Researcher: The target is a bacterial BolA family transcriptional regulator: MTEHKTQLSRASRIETQLRELFSPVHFVLTDQSSQHAGHAGARPGGETHYHLSMHAAAFQGLSRVARQRLVYDALREEFDTGLHALTLDLKEAAGA

The starting nanobody, numbered sequentially along its chain, is: EVQLVESGGGLVQAGGSLRLSCVASGIRLSSRLTAWYRQPPGNERDWVATIFRRLTVYADSVKGRFTVSRDNAKNTLYLQMNSLEPEDTATYYCWDPSKKIWGQGTLVTVSS

Predicted complex (target, then binder):
Amino acid sequence: MTEHKTQLSRASRIETQLRELFSPVHFVLTDQSSQHAGHAGARPGGETHYHLSMHAAAFQGLSRVARQRLVYDALREEFDTGLHALTLDLKEAAGA
Amino acid sequence: EVQLVESGGGLVQAGGSLRLSCVASGIRLSSRLTAWYRQPPGNERDWVATIFRRLTVYADSVKGRFTVSRDNAKNTLYLQMNSLEPEDTATYYCWDPSKKIWGQGTLVTVSS
Repeated sequence: MTEHKTQLSRASRIETQLRELFSPVHFVLTDQSSQHAGHAGARPGGETHYHLSMHAAAFQGLSRVARQRLVYDALREEFDTGLHALTLDLKEAAGA
Repeated sequence: EVQLVESGGGLVQAGGSLRLSCVASGIRLSSRLTAWYRQPPGNERDWVATIFRRLTVYADSVKGRFTVSRDNAKNTLYLQMNSLEPEDTATYYCWDPSKKIWGQGTLVTVSS
């Protein structure tokens, strides 16, 4: 019997990594690759364009730029391997 | 169990310097996003600085005066505080997103 190794999608890798690092109270990652087919950075098979909405206590007090730098640095390897665009909505945890 | 223990606080005159330490157990700081927070007397807890890998970011109120660093061999986070002002008076806490309980912290009092 041949065991099929399930390759993690880019979305799954991003979710696993960001949950480990930030312990978010809200996490929604939307693949927008089909909306950008034929545009710069698009690739066959997609997985190139995403929107992330994430709320985490780690963002409390940080400027928008600081929050973005943390997330982009955490996902550097994904950008190196085909992630073309990531738009971000990064907020503090409510009431925390 | 993850523990972060702060030390190095004390009384210092305005313009002075102080280095705080945070010793970690149960996690390796080299792979973590960690931060310093402070709580001035009678006020809410404020963010001071965050370190992740080699990226450091600071609150505007401390930029240029405070430096966060990490010694991976000692699994210890540091906060070097220079040019201290009375407004820096607070209990200082180190923090990791997986930590759900704040410890005792270390009190820094800056006298004018």

Modeller: Every structure and effect here comes from comparing computed predictions, with nothing measured.

Researcher: Does binding get worse or better with L33I and K100Q?

Modeller: Better, the predictions suggest. In CDR1, Leu33 rests against the target's Phe22 and Leu70, whereas Ile33 meets Leu21 and Phe22. Neither residue at binder position 100 makes a lasting contact, so isoleucine's fit to this hydrophobic patch is the likelier cause, though it is not isolated. Both mutations enter the parent sequence.

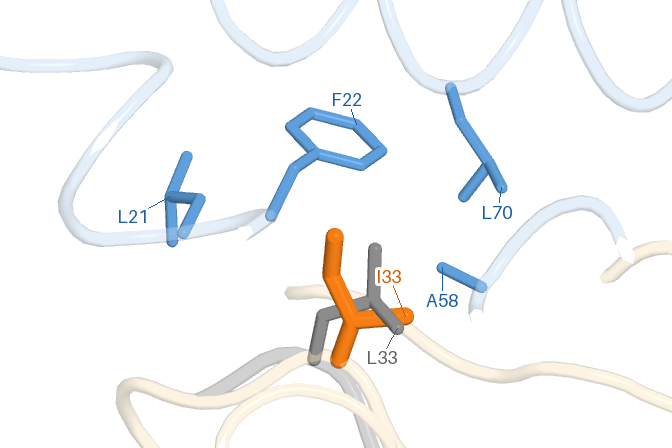
L33I, with the old side chain gray, the new one orange, and target Leu21, Phe22, Ala58 and Leu70 blue. These views use one predicted model apiece and draw its polar contacts as dashes; the description keeps to bonds found in a majority of the models.

Researcher: Hypothetically, would S31I with L55Y make it a worse binder or a better one?

Modeller: Neither, as modelled. Binder residue 31 only grazes target Leu21 either way. In CDR2, Tyr55 keeps leucine's contacts with target Arg69 and Leu70 but loses Asp73. The ring seems tolerated without adding anything, and the parent sequence stays.

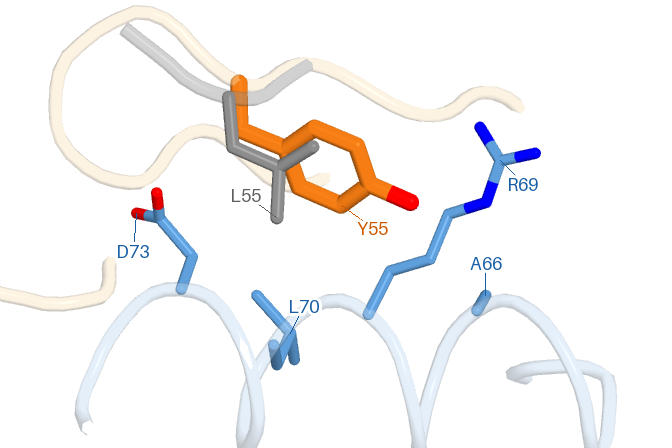
L55Y beside target Ala66, Arg69, Leu70 and Asp73.

Researcher: Give a verdict on R54E with S98R: tighter, looser or the same?

Modeller: Tighter, by prediction. The binder's Arg54 sits near the target's equally positive Arg76. Glu54 turns that into a salt bridge, despite lying near target Asp73. In CDR3, Arg98 trades serine's backbone hydrogen bond to target Ser23 for packing, a hydrogen bond and a salt bridge with Glu20. Either charge pairing could explain the gain, and both mutations are kept.

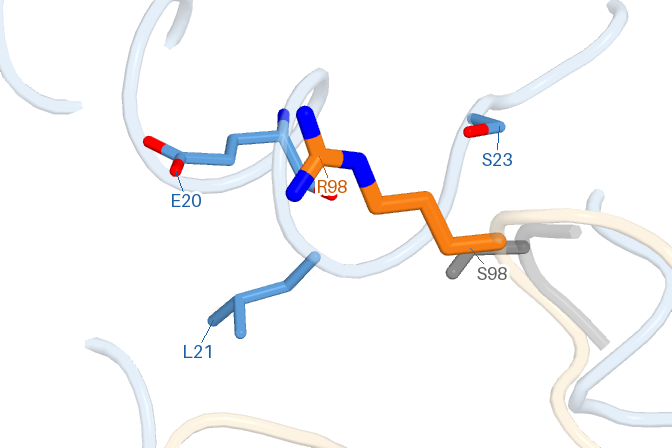
S98R beside target Glu20, Leu21 and Ser23.

Researcher: Is I33F expected to increase affinity?

Modeller: No, a large decrease is expected. The binder's Ile33 now lies against target Phe22, while Phe33 also reaches Leu21 and Leu70. However, framework Tyr37 loses its packing against target Gln60. The bulky ring may shift how the binder sits, so touching more residues need not help. Isoleucine stays.

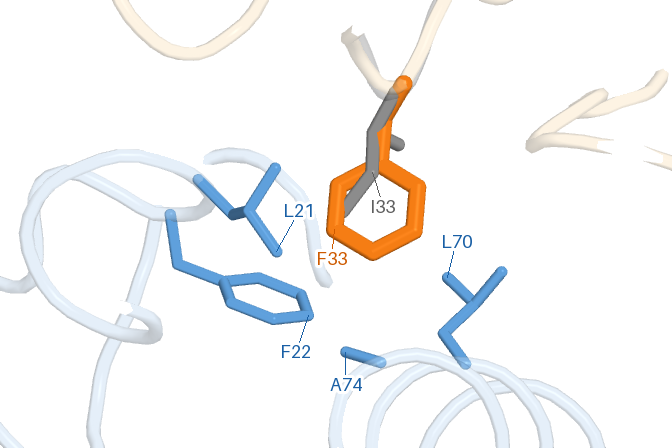
I33F among target Leu21, Phe22, Leu70 and Ala74.

Researcher: Does binding get worse or better with T50W and R98K?

Modeller: Much worse, the predictions say. In the parent sequence, Thr50 leans on target Leu70 and Arg98 pairs with target Glu20. The variant cannot be placed reliably, so there are no new contacts to interpret. Tryptophan may be too large, but the lysine could contribute, and neither is kept.

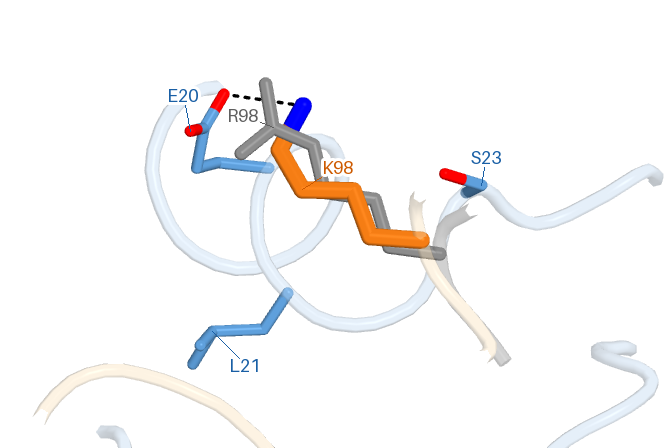
R98K with target Glu20, Leu21 and Ser23.

Researcher: Would R53T with P97S make binding worse or better?

Modeller: Neither, as computed. The binder's Thr53 still hydrogen-bonds to target Asp73, but gives up both arginine's salt bridge with Glu77 and its unfavorable closeness to Arg76. In CDR3, Ser97 exchanges proline's packing against target Ala57 and Ala58 for a hydrogen bond to Leu21's backbone. Gains and losses may cancel, and the parent sequence is unchanged.

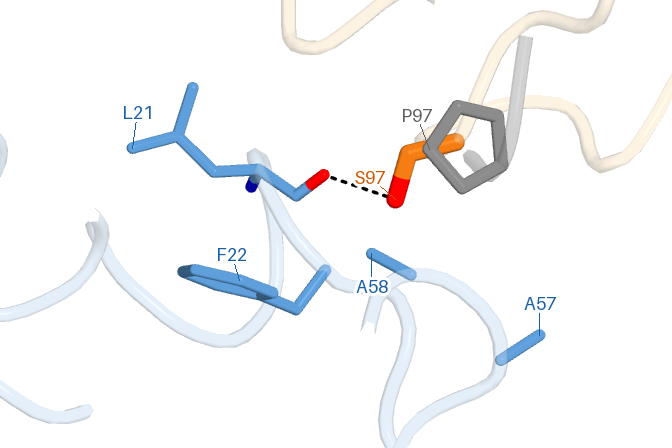
P97S near target Leu21, Phe22, Ala57 and Ala58.

Researcher: What is the verdict on S31R with L55V: tighter, looser or the same?

Modeller: Looser, in the prediction. The binder's Arg31, like serine, only brushes target Leu21. Its Leu55 spans target Arg69, Leu70 and Asp73, but the shorter valine reaches only Asp73. Lost packing along that helix is the likelier cause, and both mutations are dropped.

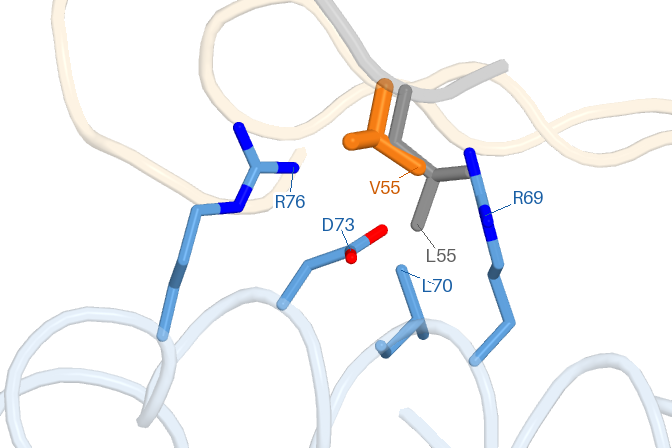
L55V beside target Arg69, Leu70, Asp73 and Arg76.

Researcher: Are I33V and T50E together expected to raise affinity?

Modeller: No, a steep fall is expected, and no dependable bound arrangement emerges. Valine would offer target Phe22 less surface than Ile33 does, and glutamate would put a charge where Thr50 meets the target's hydrophobic Leu70. Either could be responsible, and neither goes forward.

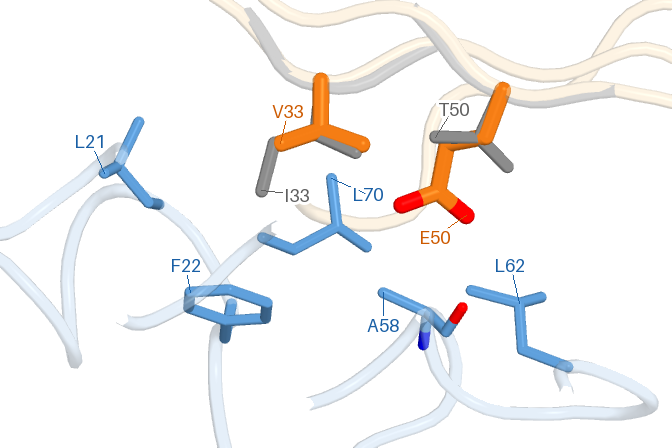
T50E and I33V laid onto the earlier design's pose, with target Leu21, Phe22, Leu62 and Leu70.

Researcher: Is binding worse or better with P97L?

Modeller: Far worse, as modelled. The binder's Leu97 keeps proline's contacts with target Ala57 and Ala58 and adds Phe22. Yet framework Tyr37 and Trp47 lose their packing against target Gln60 and Ala66, respectively. The larger side chain may prop the interface open, so it is not adopted.

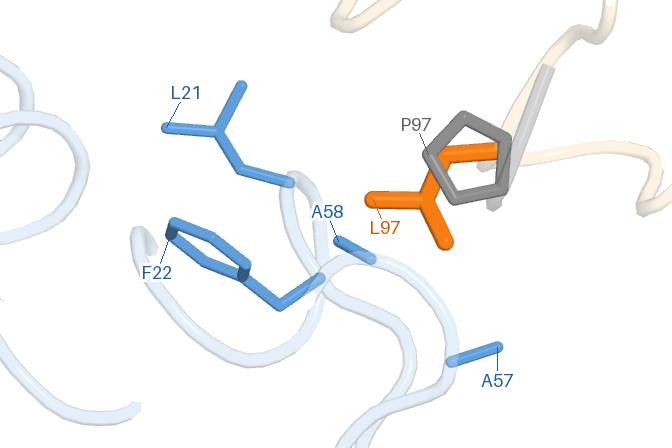
P97L near target Leu21, Phe22, Ala57 and Ala58.

Researcher: Hypothetically, would I33T weaken or improve binding?

Modeller: Weaken it greatly, by prediction. The binder's Thr33 hydrogen-bonds to the backbone of target Leu21 but loses isoleucine's packing against Phe22, and the same two framework contacts disappear. A polar bond seems a poor substitute for hydrophobic fit here. Ile33 remains.

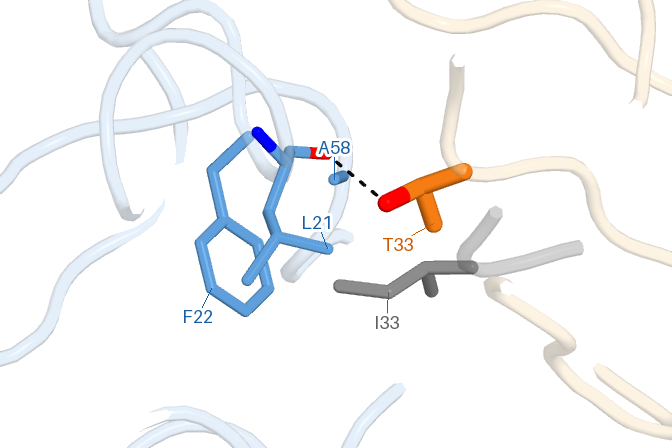
I33T beside target Leu21, Phe22 and Ala58.

Researcher: And P97A: tighter, looser or the same?

Modeller: Tighter, as computed. Where the binder's Pro97 presses on target Ala57 and Ala58, alanine only skims Leu21, Phe22, Ser23 and Ala58. The binder's Gln100 gains a hydrogen bond to target Ser23's backbone, and its Arg53 settles against target Arg76, although other contacts go, including binder Arg98's hydrogen bond to target Glu20. A small residue may let CDR3 sit more comfortably, but the contacts alone do not explain the gain. Ala97 joins the parent sequence.

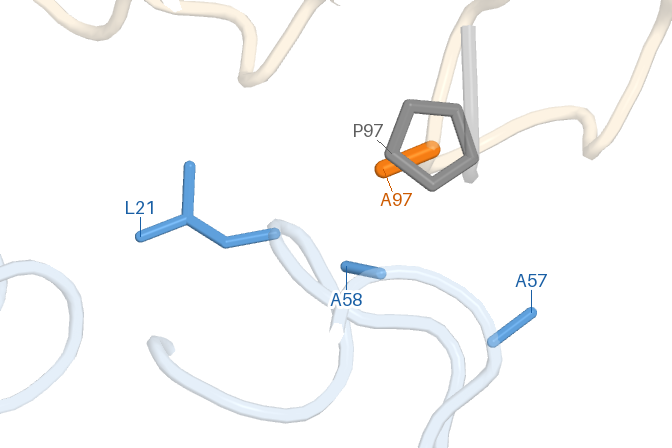
P97A near target Leu21, Ala57 and Ala58.

Researcher: Is T50A with R53D expected to increase affinity?

Modeller: No, a large drop is expected. In the parent sequence, Thr50 rests on target Leu70 and Arg53 forms a salt bridge with target Asp73. The variant's placement is too uncertain to show new contacts. Alanine would offer less packing, and aspartate could repel target Asp73, so either may be the cause. Neither is carried forward.

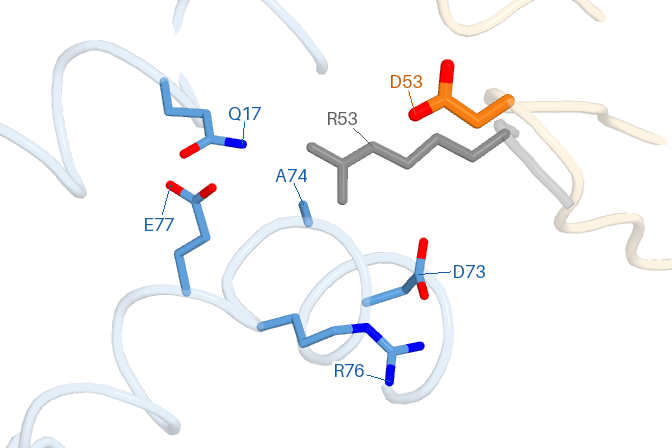
R53D with target Asp73, Ala74, Arg76 and Glu77.

Researcher: Does binding get worse or better with R98T?

Modeller: Most likely neither, going by the predictions. In this parent sequence, Arg98 lies against target Glu20 without a salt bridge. Thr98 instead hydrogen-bonds to the backbones of target Glu20 and Leu21, and either residue at 98 bonds to target Ser23 through its own backbone. The trade looks even, and arginine stays.

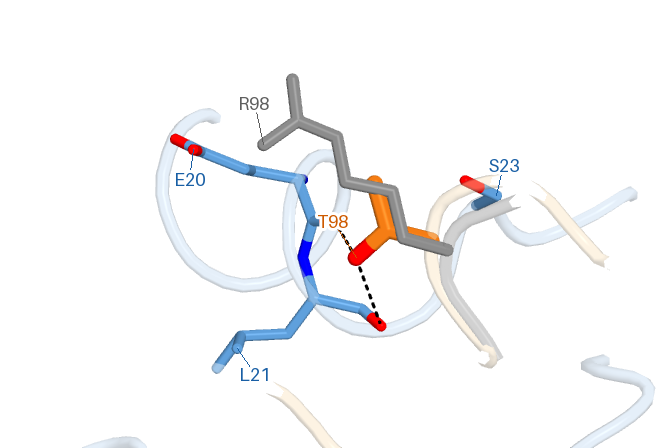
R98T beside target Glu20, Leu21 and Ser23.

Researcher: Would a step combining T50I and R53H make binding worse or better?

Modeller: Worse, the predictions suggest. Binder residue 50 switches from target Leu70 to Leu62. Also in CDR2, His53 hydrogen-bonds to target Asp73 but lacks the salt bridge Arg53 makes there, and binder Glu54 loses its bridge to target Arg76. Lost charge pairing or altered packing could be responsible, and neither mutation is retained.

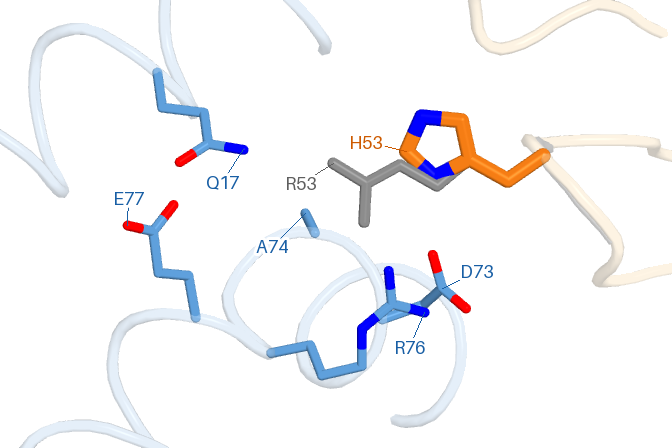
R53H near target Asp73, Ala74, Arg76 and Glu77.

Researcher: Give a verdict on I33T with L55K: tighter, looser or the same?

Modeller: Much looser, as predicted. The binder's Thr33 again swaps hydrophobic packing for a bond to target Leu21's backbone. Its Lys55 leaves target Arg69 and Leu70 for Asp73, while binder Arg53 loses its hold on that aspartate. I33T is already damaging alone, so lysine's share is unclear. Both are discarded.

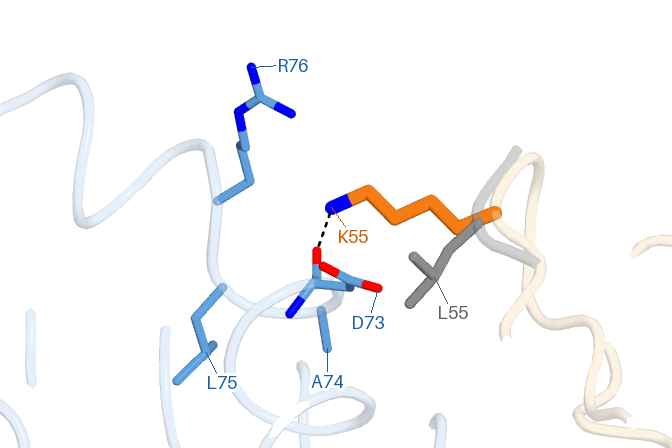
L55K with the old binder laid onto the new pose, beside target Asp73, Ala74, Leu75 and Arg76.

Researcher: Is S31A with F52Q expected to raise affinity?

Modeller: No, little change is expected. Binder residue 31 still hardly meets target Leu21. In CDR2, Phe52 covers target Leu21, Asp73 and Ala74, whereas Gln52 rests on Leu70 and hydrogen-bonds to its backbone and to Asp73. These contacts may make up for the lost ring. The parent sequence stands.

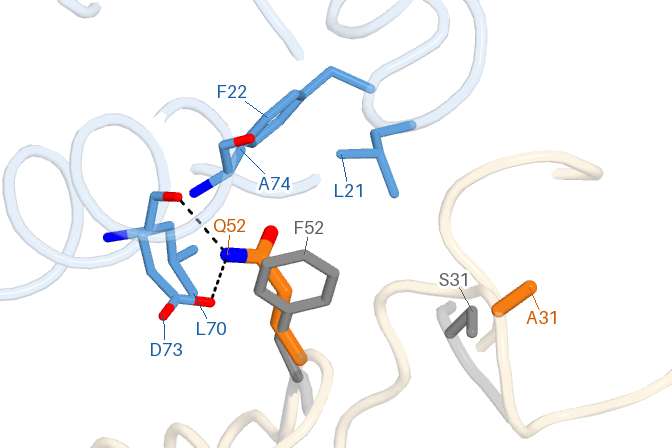
F52Q and S31A with target Leu21, Leu70, Asp73 and Ala74.

Researcher: Which design comes out best overall?

Modeller: The one carrying L33I, R54E, P97A, S98R and K100Q. It is predicted to bind far better than the start, with a confidently modelled interface. Its sequence is: EVQLVESGGGLVQAGGSLRLSCVASGIRLSSRITAWYRQPPGNERDWVATIFRELTVYADSVKGRFTVSRDNAKNTLYLQMNSLEPEDTATYYCWDARKQIWGQGTLVTVSS

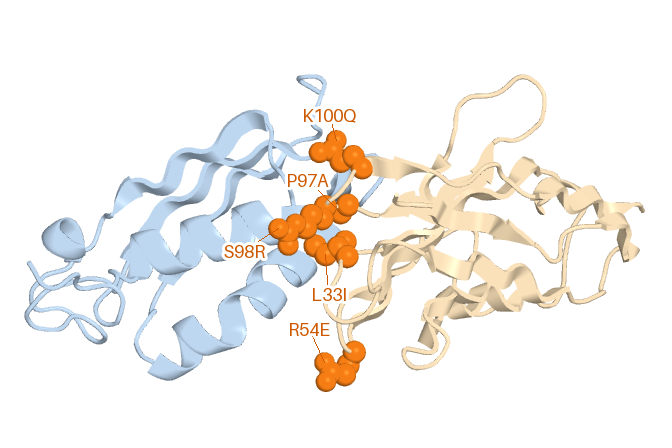
The final complex, with the target pale blue, the binder pale orange and the side chains that differ from the start as orange spheres.

Researcher: What does this target want from a binder?

Modeller: The predictions favor closely sized hydrophobic contacts with complementary charges beside them. The clearest preferences are isoleucine at binder position 33, against target Leu21 and Phe22, and a small alanine at binder position 97.

Along the target helix, they favor CDR2's Thr50 on Leu70 and its Leu55 across Arg69 and Leu70, with binder Arg53 and Glu54 pairing with target Asp73 and Arg76. That evidence comes from paired mutations, so it is less certain. The binder's Tyr37, Trp47, Val57 and Trp95 extend the interface but are never varied. Its position 98 accepts arginine or threonine, 52 appears to accept phenylalanine or glutamine, and 31 seems to contribute little.

The predictions argue against phenylalanine or threonine at binder position 33, leucine at 97, and probably a shorter side chain at 55. Replacing Thr50 also looks risky, since every step that does so lowers predicted binding.